Design review: a minibinder against the DUF551 domain-containing protein of [Clostridium] leptum

The target is the DUF551 domain-containing protein from [Clostridium] leptum, possibly one domain of it, and the binder is a helical minibinder of 92 residues.

Target sequence: MTNNGWISVEDRLPEDGKYLCCFSSLGLGWCIDVLSYASDLNSVDDWEFYNEHHGGFYDLDSEYGYYEISEVAYWQPLPEPPEED

Starting binder sequence: SLLRQLFNATGYIKKQAKINKAAAIAYFSENADFDLLRKVYAELAEKYKDNPELAKLLKRLSQMSDEELLDELINNADEIIKIMRKQIKKEQ

Here is the predicted structure of the unmutated complex.
């Protein structure tokens, strides 16, 4: 069975970094975008929001909050860009 | 919280519109659940009566048509996000 490289957050969480994610957003259904993961959101530079949760997915470039792990279903590593020179 | 979820949804719409505004309008016109969003805006306008700026915004959004609301979320996202962000930070 092919899952296109998706990893369920229920199977394991990634190391800190950026990932392609499939997640839920209120009123918008399922969304796919690049999000950062941090195992401790309080360790994130310029983090200003909620600090009760240890880990979560976030995107500082869009200046909005974070997604709880329960709001993200799948993640996968980003592909490397194609070789060009 | 439900306010954080609205804040995130607004941010996602803004991000998609920044990439390609026409494509974002077409996509969300077909795929967003505006009835759900208006119900949540109305519920939170009542919850946040003690924050008049936020309550007024939420009530206004709850009364918009689908087309008005999507236009507002795309073209006034920064102000909407700013007002919601301020309340979210108070709650931390």
């Amino acid at each position: 069975m092919t899952n296109n490289g998706w990893i369920s957050v229920e199977d394991r969480l990634p190391e800190d970094g950026k990932y392609l994610c499939c997640f839920s957003s209120l009123g918008l259904g399922w969304c796919i975008d690049v999000l950062s993961y941090a195992s401790d959101l309080n360790s994130v530079d310029d983090w200003e929001f909620y600090n009760e949760h240890h880990g979560g997915f976030y995107d500082l470039d869009s200046e909005y909050g974070y997604y709880e792990i329960s709001e993200v279903a799948y993640w996968q590593p980003l592909p490397e860009p194609p070789e060009e020179d | 919280s439900l306010l954080r979820q609205l804040f995130n949804a607004t941010g996602y719409i803004k991000k998609q519109a920044k990439i390609n505004k026409a494509a974002a309008i077409a996509y969300f016109s077909e795929n967003a659940d505006f009835d759900l969003l208006r119900k949540v805006y109305a519920e939170l306008a009542e919850k946040y009566k003690d924050n008049p700026e936020l309550a007024k915004l939420l009530k206004r959004l709850s009364q918009m048509s689908d087309e008005e609301l999507l236009d507002e979320l795309i073209n006034n996202a920064d102000e909407i996000i700013k007002i919601m962000r301020k309340q979210i930070k108070k709650e931390q």

Every structure and binding outcome described here was computed; none was measured.

The first mutant carries p.Gln5Leu, p.Asn8Phe and p.Ile13Glu, all in the binder's helix 1. Computationally, it binds far less favorably than the current lead, which is the starting design and stays in place. In the lead, binder Gln5 packs against target Leu26, Asn8 hydrogen-bonds to the backbone of target Tyr66 and Gly65 and packs on Tyr67, and Ile13 sits on Leu28. The mutant's modelled arrangement is too uncertain to read contacts from. Placing acidic Glu13 where Ile13 met a greasy leucine is a likely part of the problem, but the three mutations cannot be separated.

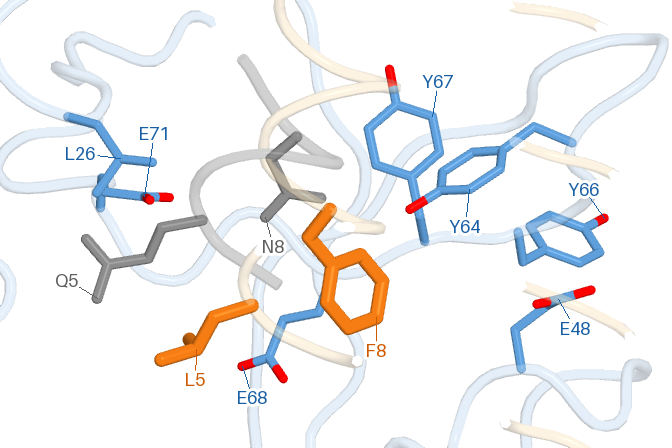
Close-up of p.Gln5Leu and p.Asn8Phe near target Leu26, Tyr66, Tyr67 and Glu68, with the old side chains gray, the new ones orange and the target's residues blue. In every panel, a dashed line is a polar contact in that particular model; the description keeps to bonds found in a majority of the models.

The next mutant changes helix 1 alone, with p.Ile13Phe. The predicted call is reduced binding, so the lead is unchanged. Phe13 still packs on target Leu28, as Ile13 did. Elsewhere, binder Arg4 loses its contacts with target Tyr66 and its salt bridge with Glu71, while Phe7 gains Tyr67 and Asn8 gains a hydrogen bond to Glu71. Phenylalanine is bulkier than isoleucine, and perhaps fits less well here.

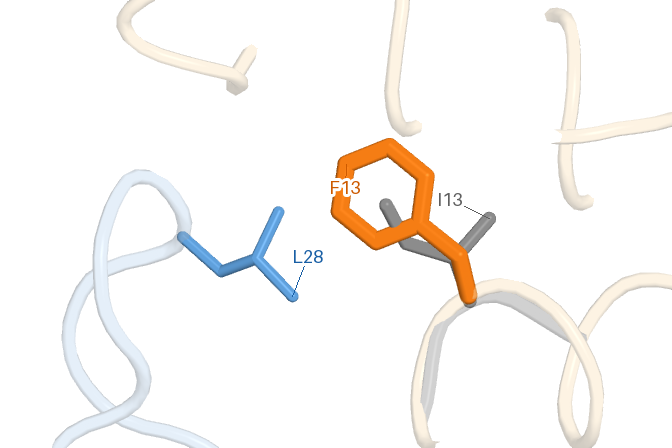
Close-up of p.Ile13Phe beside target Leu28.

The binder is then changed by p.Lys82Arg in helix 5. What follows for predicted binding is no clear net effect, and the mutation is not carried forward. Neither Lys82 nor Arg82 holds a steady contact with the target, and both are positively charged, which probably explains the small consequence. The one noted change is that binder Asp78 now lies near target Glu63, a pairing of like charges.

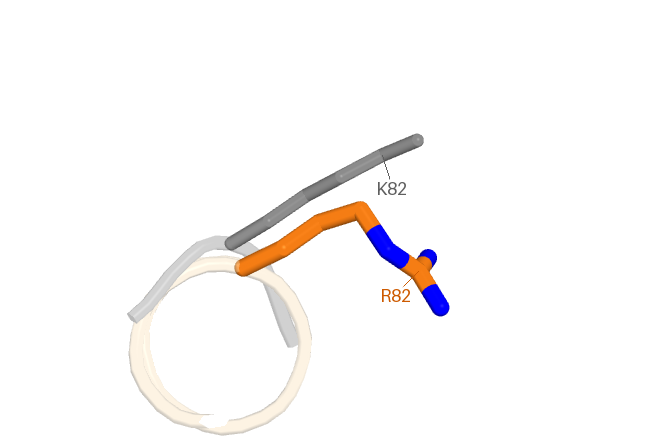
Close-up of p.Lys82Arg, with no target residue close enough to be drawn.

Another mutant combines p.Asn8Phe in helix 1, p.Asp33Ala in the loop before helix 3, and p.Leu36Asp in helix 3. Its complex with the target is predicted to form much less readily than the lead's, so none is kept. Phe8 gives up Asn8's hydrogen bonds to the target backbone and packs on target Phe23, Tyr64 and Tyr67 instead. Ala33 keeps both the backbone hydrogen bond and the packing that Asp33 made with target Gly27. Asp36 loses Leu36's packing on target Leu26, plausibly because a charged side chain suits a greasy neighbor poorly. The shares of blame remain unknown.

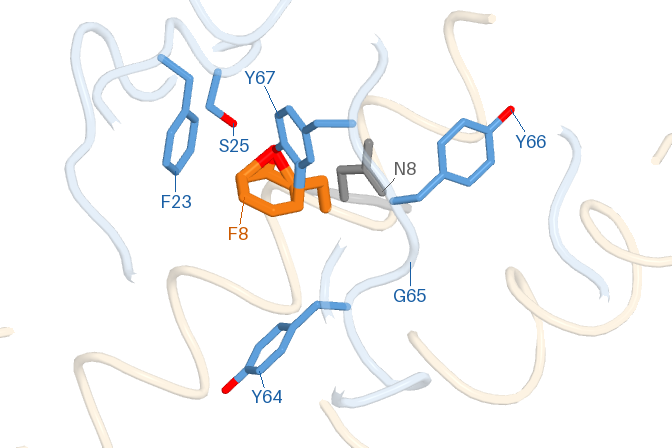
Close-up of p.Asn8Phe near target Phe23, Tyr64, Gly65, Tyr66 and Tyr67.

Back on the starting design, p.Phe7Lys alters helix 1. Computationally, this mutant binds comparably to the current lead, which stays as it is. Phe7 packs on target Phe49, Glu63, Tyr64 and Gly65. Lys7 instead forms a salt bridge with target Glu48 and hydrogen-bonds to the backbone of Tyr64, while binder Arg85 and Ile88 lose their packing on Phe49. A charge pairing replacing aromatic packing may be an even trade.

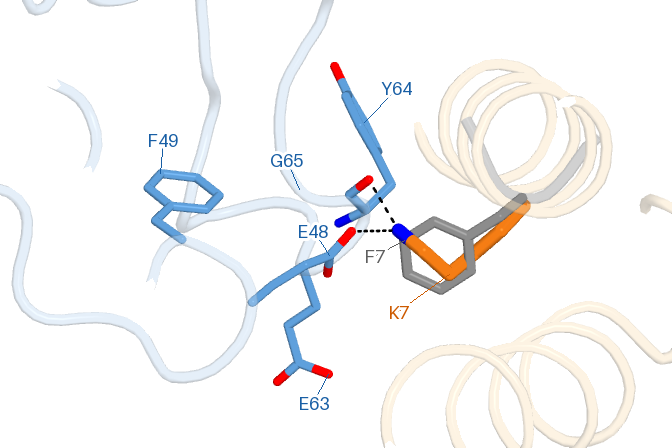
Close-up of p.Phe7Lys among target Glu48, Phe49, Glu63, Tyr64 and Gly65.

At the neighboring position in helix 1, the mutation is p.Asn8Trp. The model calls this one weaker, and the lead stands. Trp8 keeps the packing on target Tyr67 but loses Asn8's hydrogen bonds to the backbone of Gly65 and Tyr66. Binder Arg4 also loses its Tyr66 contacts and its salt bridge with Glu71. The likely cost is that tryptophan, though large and aromatic, does not replace the polar contacts of asparagine.

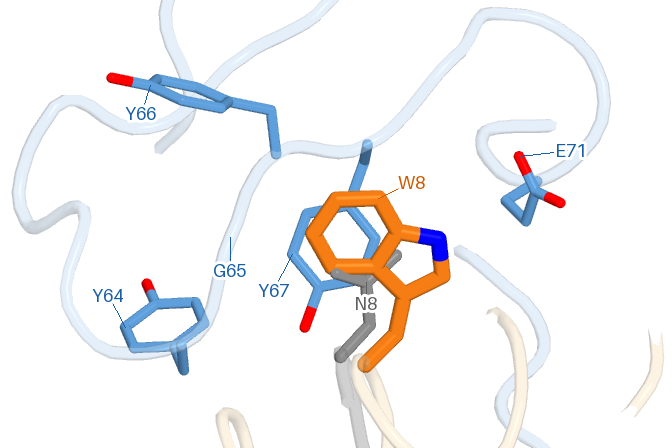
Close-up of p.Asn8Trp near target Tyr64, Gly65, Tyr66, Tyr67 and Glu71.

Position 7 in helix 1 changes again, this time by p.Phe7Leu. What follows for binding is a predicted enhancement, and this mutant becomes the current lead. Leu7 packs only on target Tyr64, giving up Phe7's contacts with Phe49, Glu63 and Gly65. Binder Arg85 loses its packing on Phe49, and Gln92 its packing on Tyr50. The contacts do not explain the gain, since the smaller side chain makes fewer of them.

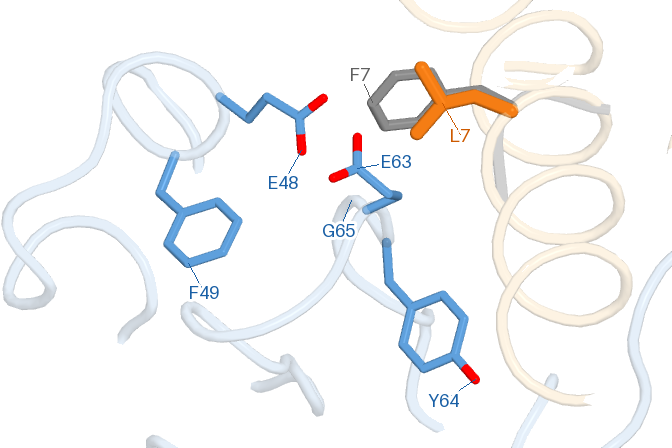
Close-up of p.Phe7Leu near target Phe49, Glu63, Tyr64 and Gly65.

On the Leu7 lead, helix 1 takes p.Gly11Asn. The complex is expected to form about as readily as before, so the mutation is left out. Gly11 lies at the edge of contact with target Tyr64, whereas Asn11 packs on Tyr67. Binder Asn8 gains hydrogen bonds to Glu71 and to the backbone of Glu68, while Arg4 trades its Tyr66 contacts and Glu71 salt bridge for a salt bridge with Glu52. New polar contacts probably offset the lost ones.

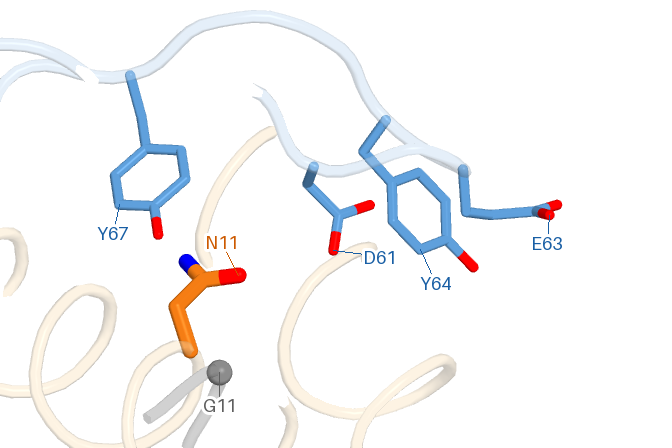
Close-up of p.Gly11Asn near target Asp61, Glu63, Tyr64 and Tyr67.

The next mutant carries p.Asn8Asp in helix 1. Computationally, it binds far less favorably than the current lead, which is retained. Asn8's backbone hydrogen bonds to target Gly65 and Tyr66 disappear, as does its packing on Tyr67, and Asp8 packs on Ile69 instead. Arg4 again loses Tyr66 and Glu71. Asparagine and aspartate are similar in size, so the added negative charge, near target Glu68 and Glu71, is the likely fault.

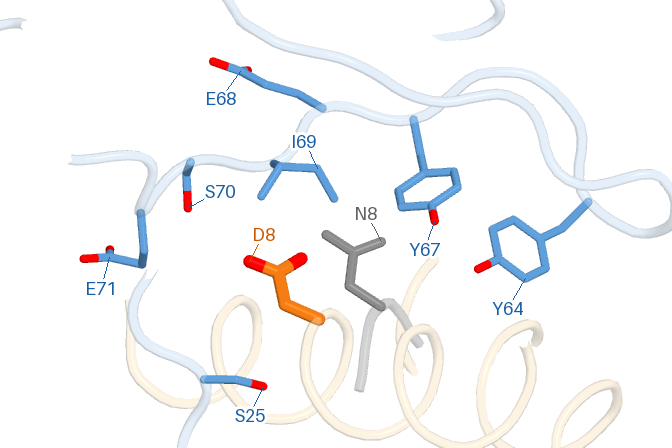
Close-up of p.Asn8Asp near target Tyr64, Tyr67, Glu68, Ile69 and Glu71.

Three mutations follow together: p.Tyr12His in helix 1, with p.Ala32Gly and p.Asp33Phe in the loop before helix 3. The predicted call is a large loss of binding, and the lead is unchanged. Tyr12 packs on target Phe23, Leu28 and Cys31 and hydrogen-bonds to the backbone of Ile32; Ala32 only grazes Gly27 and Leu28; Asp33 holds Gly27. The mutant's modelled placement is unreliable, so its new contacts cannot be described. Histidine is smaller and more polar than tyrosine, which may suit this greasy pocket less, but the loop changes could matter as much.

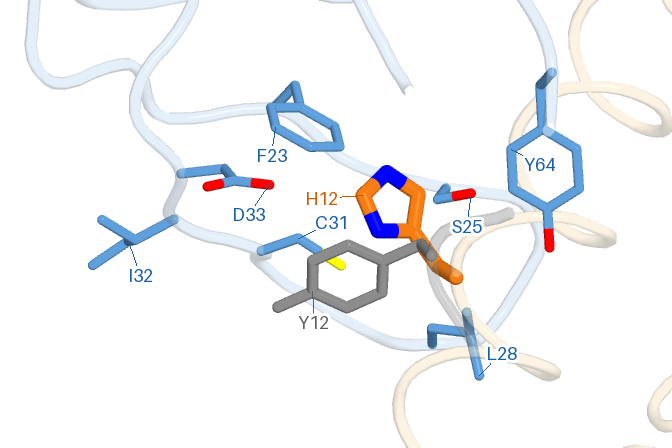
Close-up of p.Tyr12His near target Phe23, Leu28, Cys31 and Ile32.

Another combination changes the binder by p.Leu7Met in helix 1, p.Phe28Leu in helix 2 and p.Leu36Ile in helix 3. What follows is a predicted impairment, and the lead stays. Met7 still packs on target Tyr64, but Leu28 of the binder makes only marginal contact with the target's own Leu28, and Ile36 loses target Leu26. Tyr12 loses its hydrogen bond to the backbone of Ile32. Reduced greasy packing is a reasonable suspicion, with no single mutation identifiable as the cause.

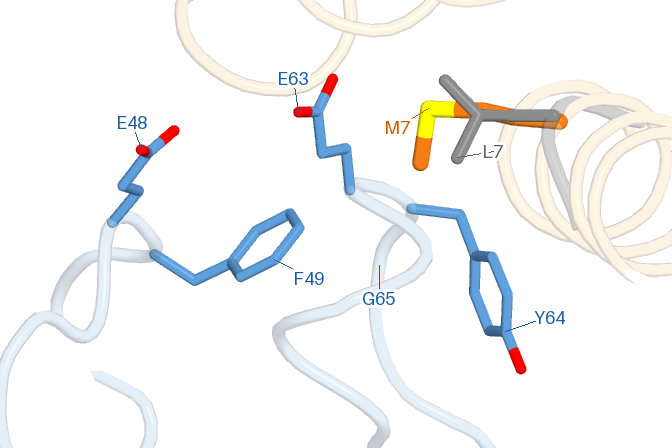
Close-up of p.Leu7Met near target Glu48, Phe49, Glu63 and Tyr64.

The following mutant joins p.Leu7Phe in helix 1, p.Leu37Met in helix 3 and p.Arg85Lys in helix 5. Its complex is expected to form less readily, so nothing is carried forward. Phe7 still packs on target Tyr64, and Met37 keeps Gly27 but loses Leu26. Arg85 packs on target Trp47 and Glu63, pairs with Glu48 and hydrogen-bonds to the backbone of Glu63 and Tyr64; Lys85 only packs on Phe49. Losing the charge pairing with Glu48 may contribute, though the mutations were not separated.

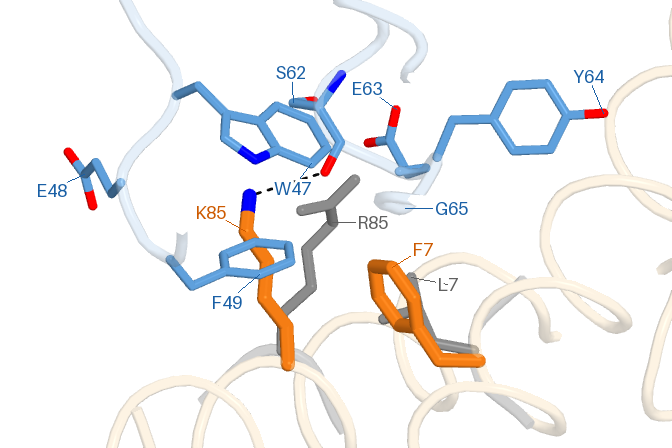
Close-up of p.Leu7Phe and p.Arg85Lys near target Trp47, Glu48, Phe49, Glu63 and Tyr64.

Helix 1 now takes p.Leu7Lys and p.Gly11Asn, and helix 5 takes p.Lys82Arg. Computationally, this mutant binds more favorably than the current lead and replaces it. Lys7 has only slight contact with target Tyr67. Asn11 hydrogen-bonds to Asp61 and packs on Tyr67, Arg82 packs on Tyr64, and the unchanged Lys14 gains a salt bridge with Asp61 and a hydrogen bond to Ser62. Arg4 loses its Tyr66 and Glu71 contacts. Better polar and charge pairing with acidic Asp61 may help, but the credit belongs to the set.

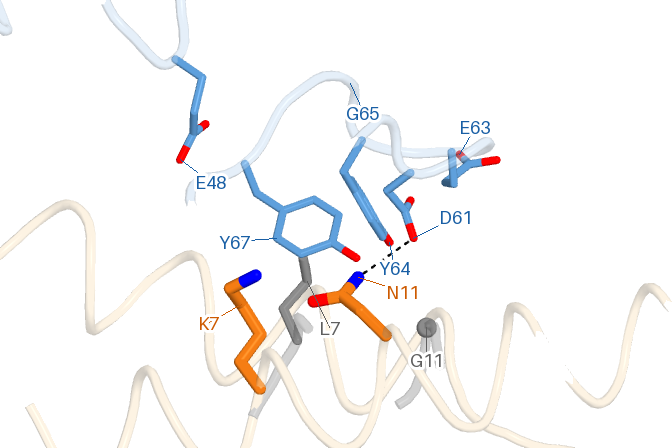
Close-up of p.Leu7Lys and p.Gly11Asn near target Asp61, Glu63, Tyr64 and Tyr67.

On this new lead, p.Asp33Gly alters the loop before helix 3. The model predicts much poorer binding, and the lead holds. Gly33 keeps the backbone hydrogen bond to target Gly27 but loses the packing there. The whole binder shifts: Asn11 loses Asp61 and Tyr67, and Asn8 loses the backbone of Glu68, while Arg4 recovers Tyr66 and Glu71. Glycine's missing side chain may leave this contact poorly supported.

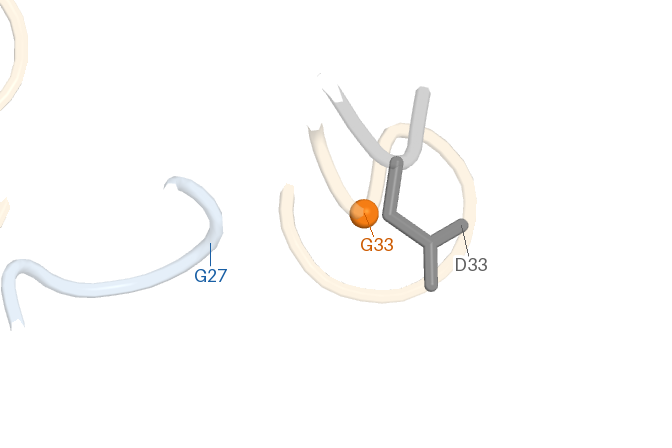
Close-up of p.Asp33Gly beside target Gly27.

The binder is next changed by p.Ile13Lys in helix 1. What follows for predicted binding is severe impairment, so Ile13 remains. It packs on target Leu28, and no dependable arrangement emerges for Lys13. A positive charge facing a greasy leucine is the probable difficulty.

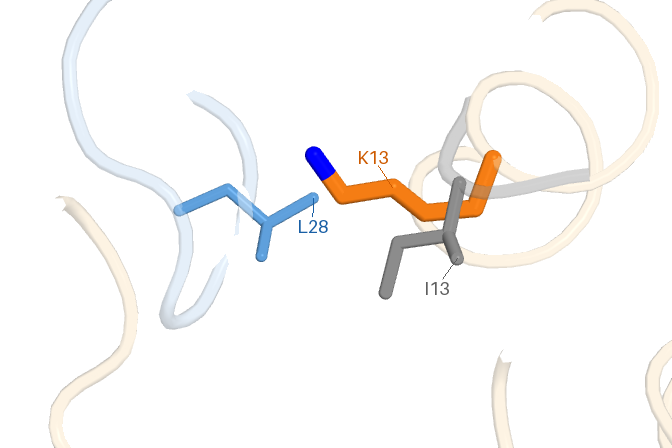
Close-up of p.Ile13Lys near target Leu28, with the mutant laid onto the earlier design's pose.

In helix 2, the mutation is p.Phe28Val. The complex is predicted to form about as readily as the lead's, and Phe28 is kept. Val28 loses steady contact with target Leu28; binder Ala9 and Tyr12 also lose their packing on that leucine, and Lys14 its hydrogen bond to Ser62. Valine is smaller, which fits the lost contact, yet the contacts do not show what compensates.

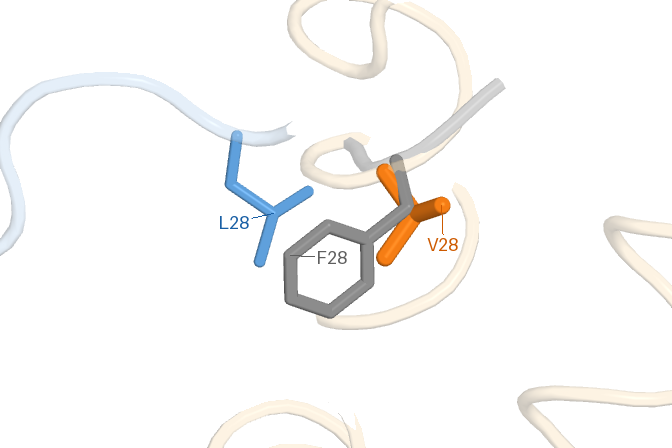
Close-up of p.Phe28Val near target Leu28.

The last mutant combines p.Lys14Arg in helix 1, p.Leu36Tyr in helix 3 and p.Asp78Tyr in helix 5. Computationally, it binds far less favorably than the current lead, which stands. Arg14 keeps the salt bridge with target Asp61 but swaps Lys14's hydrogen bond to Ser62 for packing on Tyr64. Tyr36 packs on Leu26, which Leu36 only skims. Tyr78 keeps its backbone hydrogen bond to Tyr64 and removes Asp78's like-charge proximity to Asp61 and Glu63. Asn11 loses Asp61, and Arg82 and Arg85 lose Tyr64. Those losses may matter, but the size of the drop is not clearly explained.

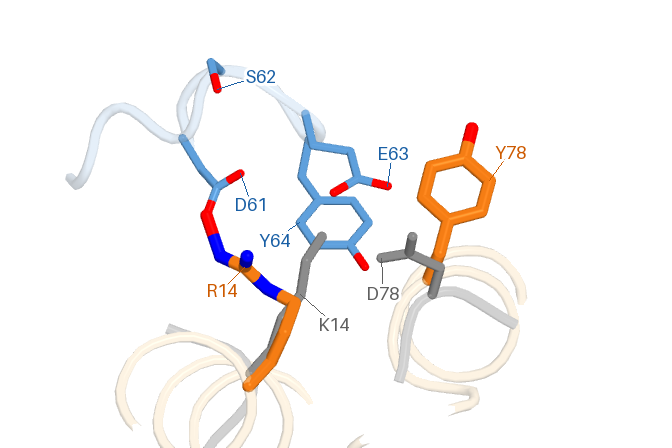
Close-up of p.Lys14Arg and p.Asp78Tyr near target Asp61, Ser62, Glu63 and Tyr64.

The overall best is therefore the lead carrying p.Phe7Lys, p.Gly11Asn and p.Lys82Arg relative to the start, predicted to bind far better than that start.

Final binder sequence: SLLRQLKNATNYIKKQAKINKAAAIAYFSENADFDLLRKVYAELAEKYKDNPELAKLLKRLSQMSDEELLDELINNADEIIRIMRKQIKKEQ

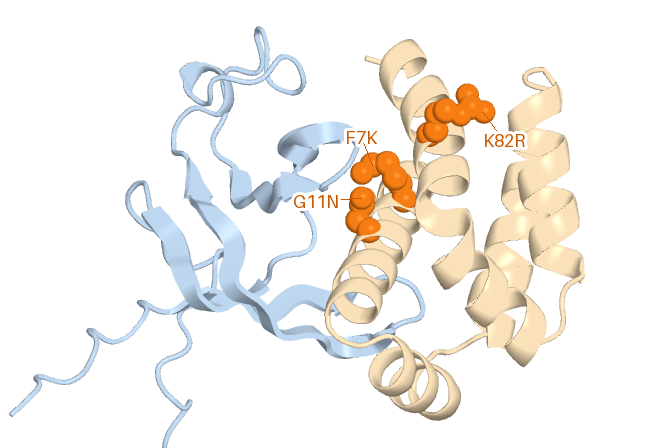
The whole final complex, with the target pale blue, the binder pale orange, and the side chains that differ from the start shown as orange spheres.

For this target, the predictions favor a greasy center ringed by polar and positive side chains. Binder position 13 favors isoleucine against target Leu28: phenylalanine is predicted worse, lysine much worse, and glutamate appears only in a failing combination. Tyr12 fills the pocket of Phe23, Leu28 and Cys31, though its one replacement came with others. Position 28 is more forgiving, since valine alone is predicted neutral.

Position 8 favors neutral, polar asparagine; aspartate and tryptophan each lower predicted binding alone. Asp33 is worth keeping beside target Gly27, because glycine there is predicted to be costly. Arg4's contacts with Tyr66 and Glu71 look dispensable, as the best design lacks them.

The target's acidic residues favor positive partners: Lys15 for Asp33 and Asp59, Lys14 for Asp61, and Arg85 for Glu48. Lysine at 7, asparagine at 11 and arginine at 82 are favored as a set; similar changes made singly, on earlier leads, were predicted neutral. Avoid charge against Leu28 and added negative charge near Glu68 and Glu71. Positions 36 and 78 remain unsettled, having changed only in combinations.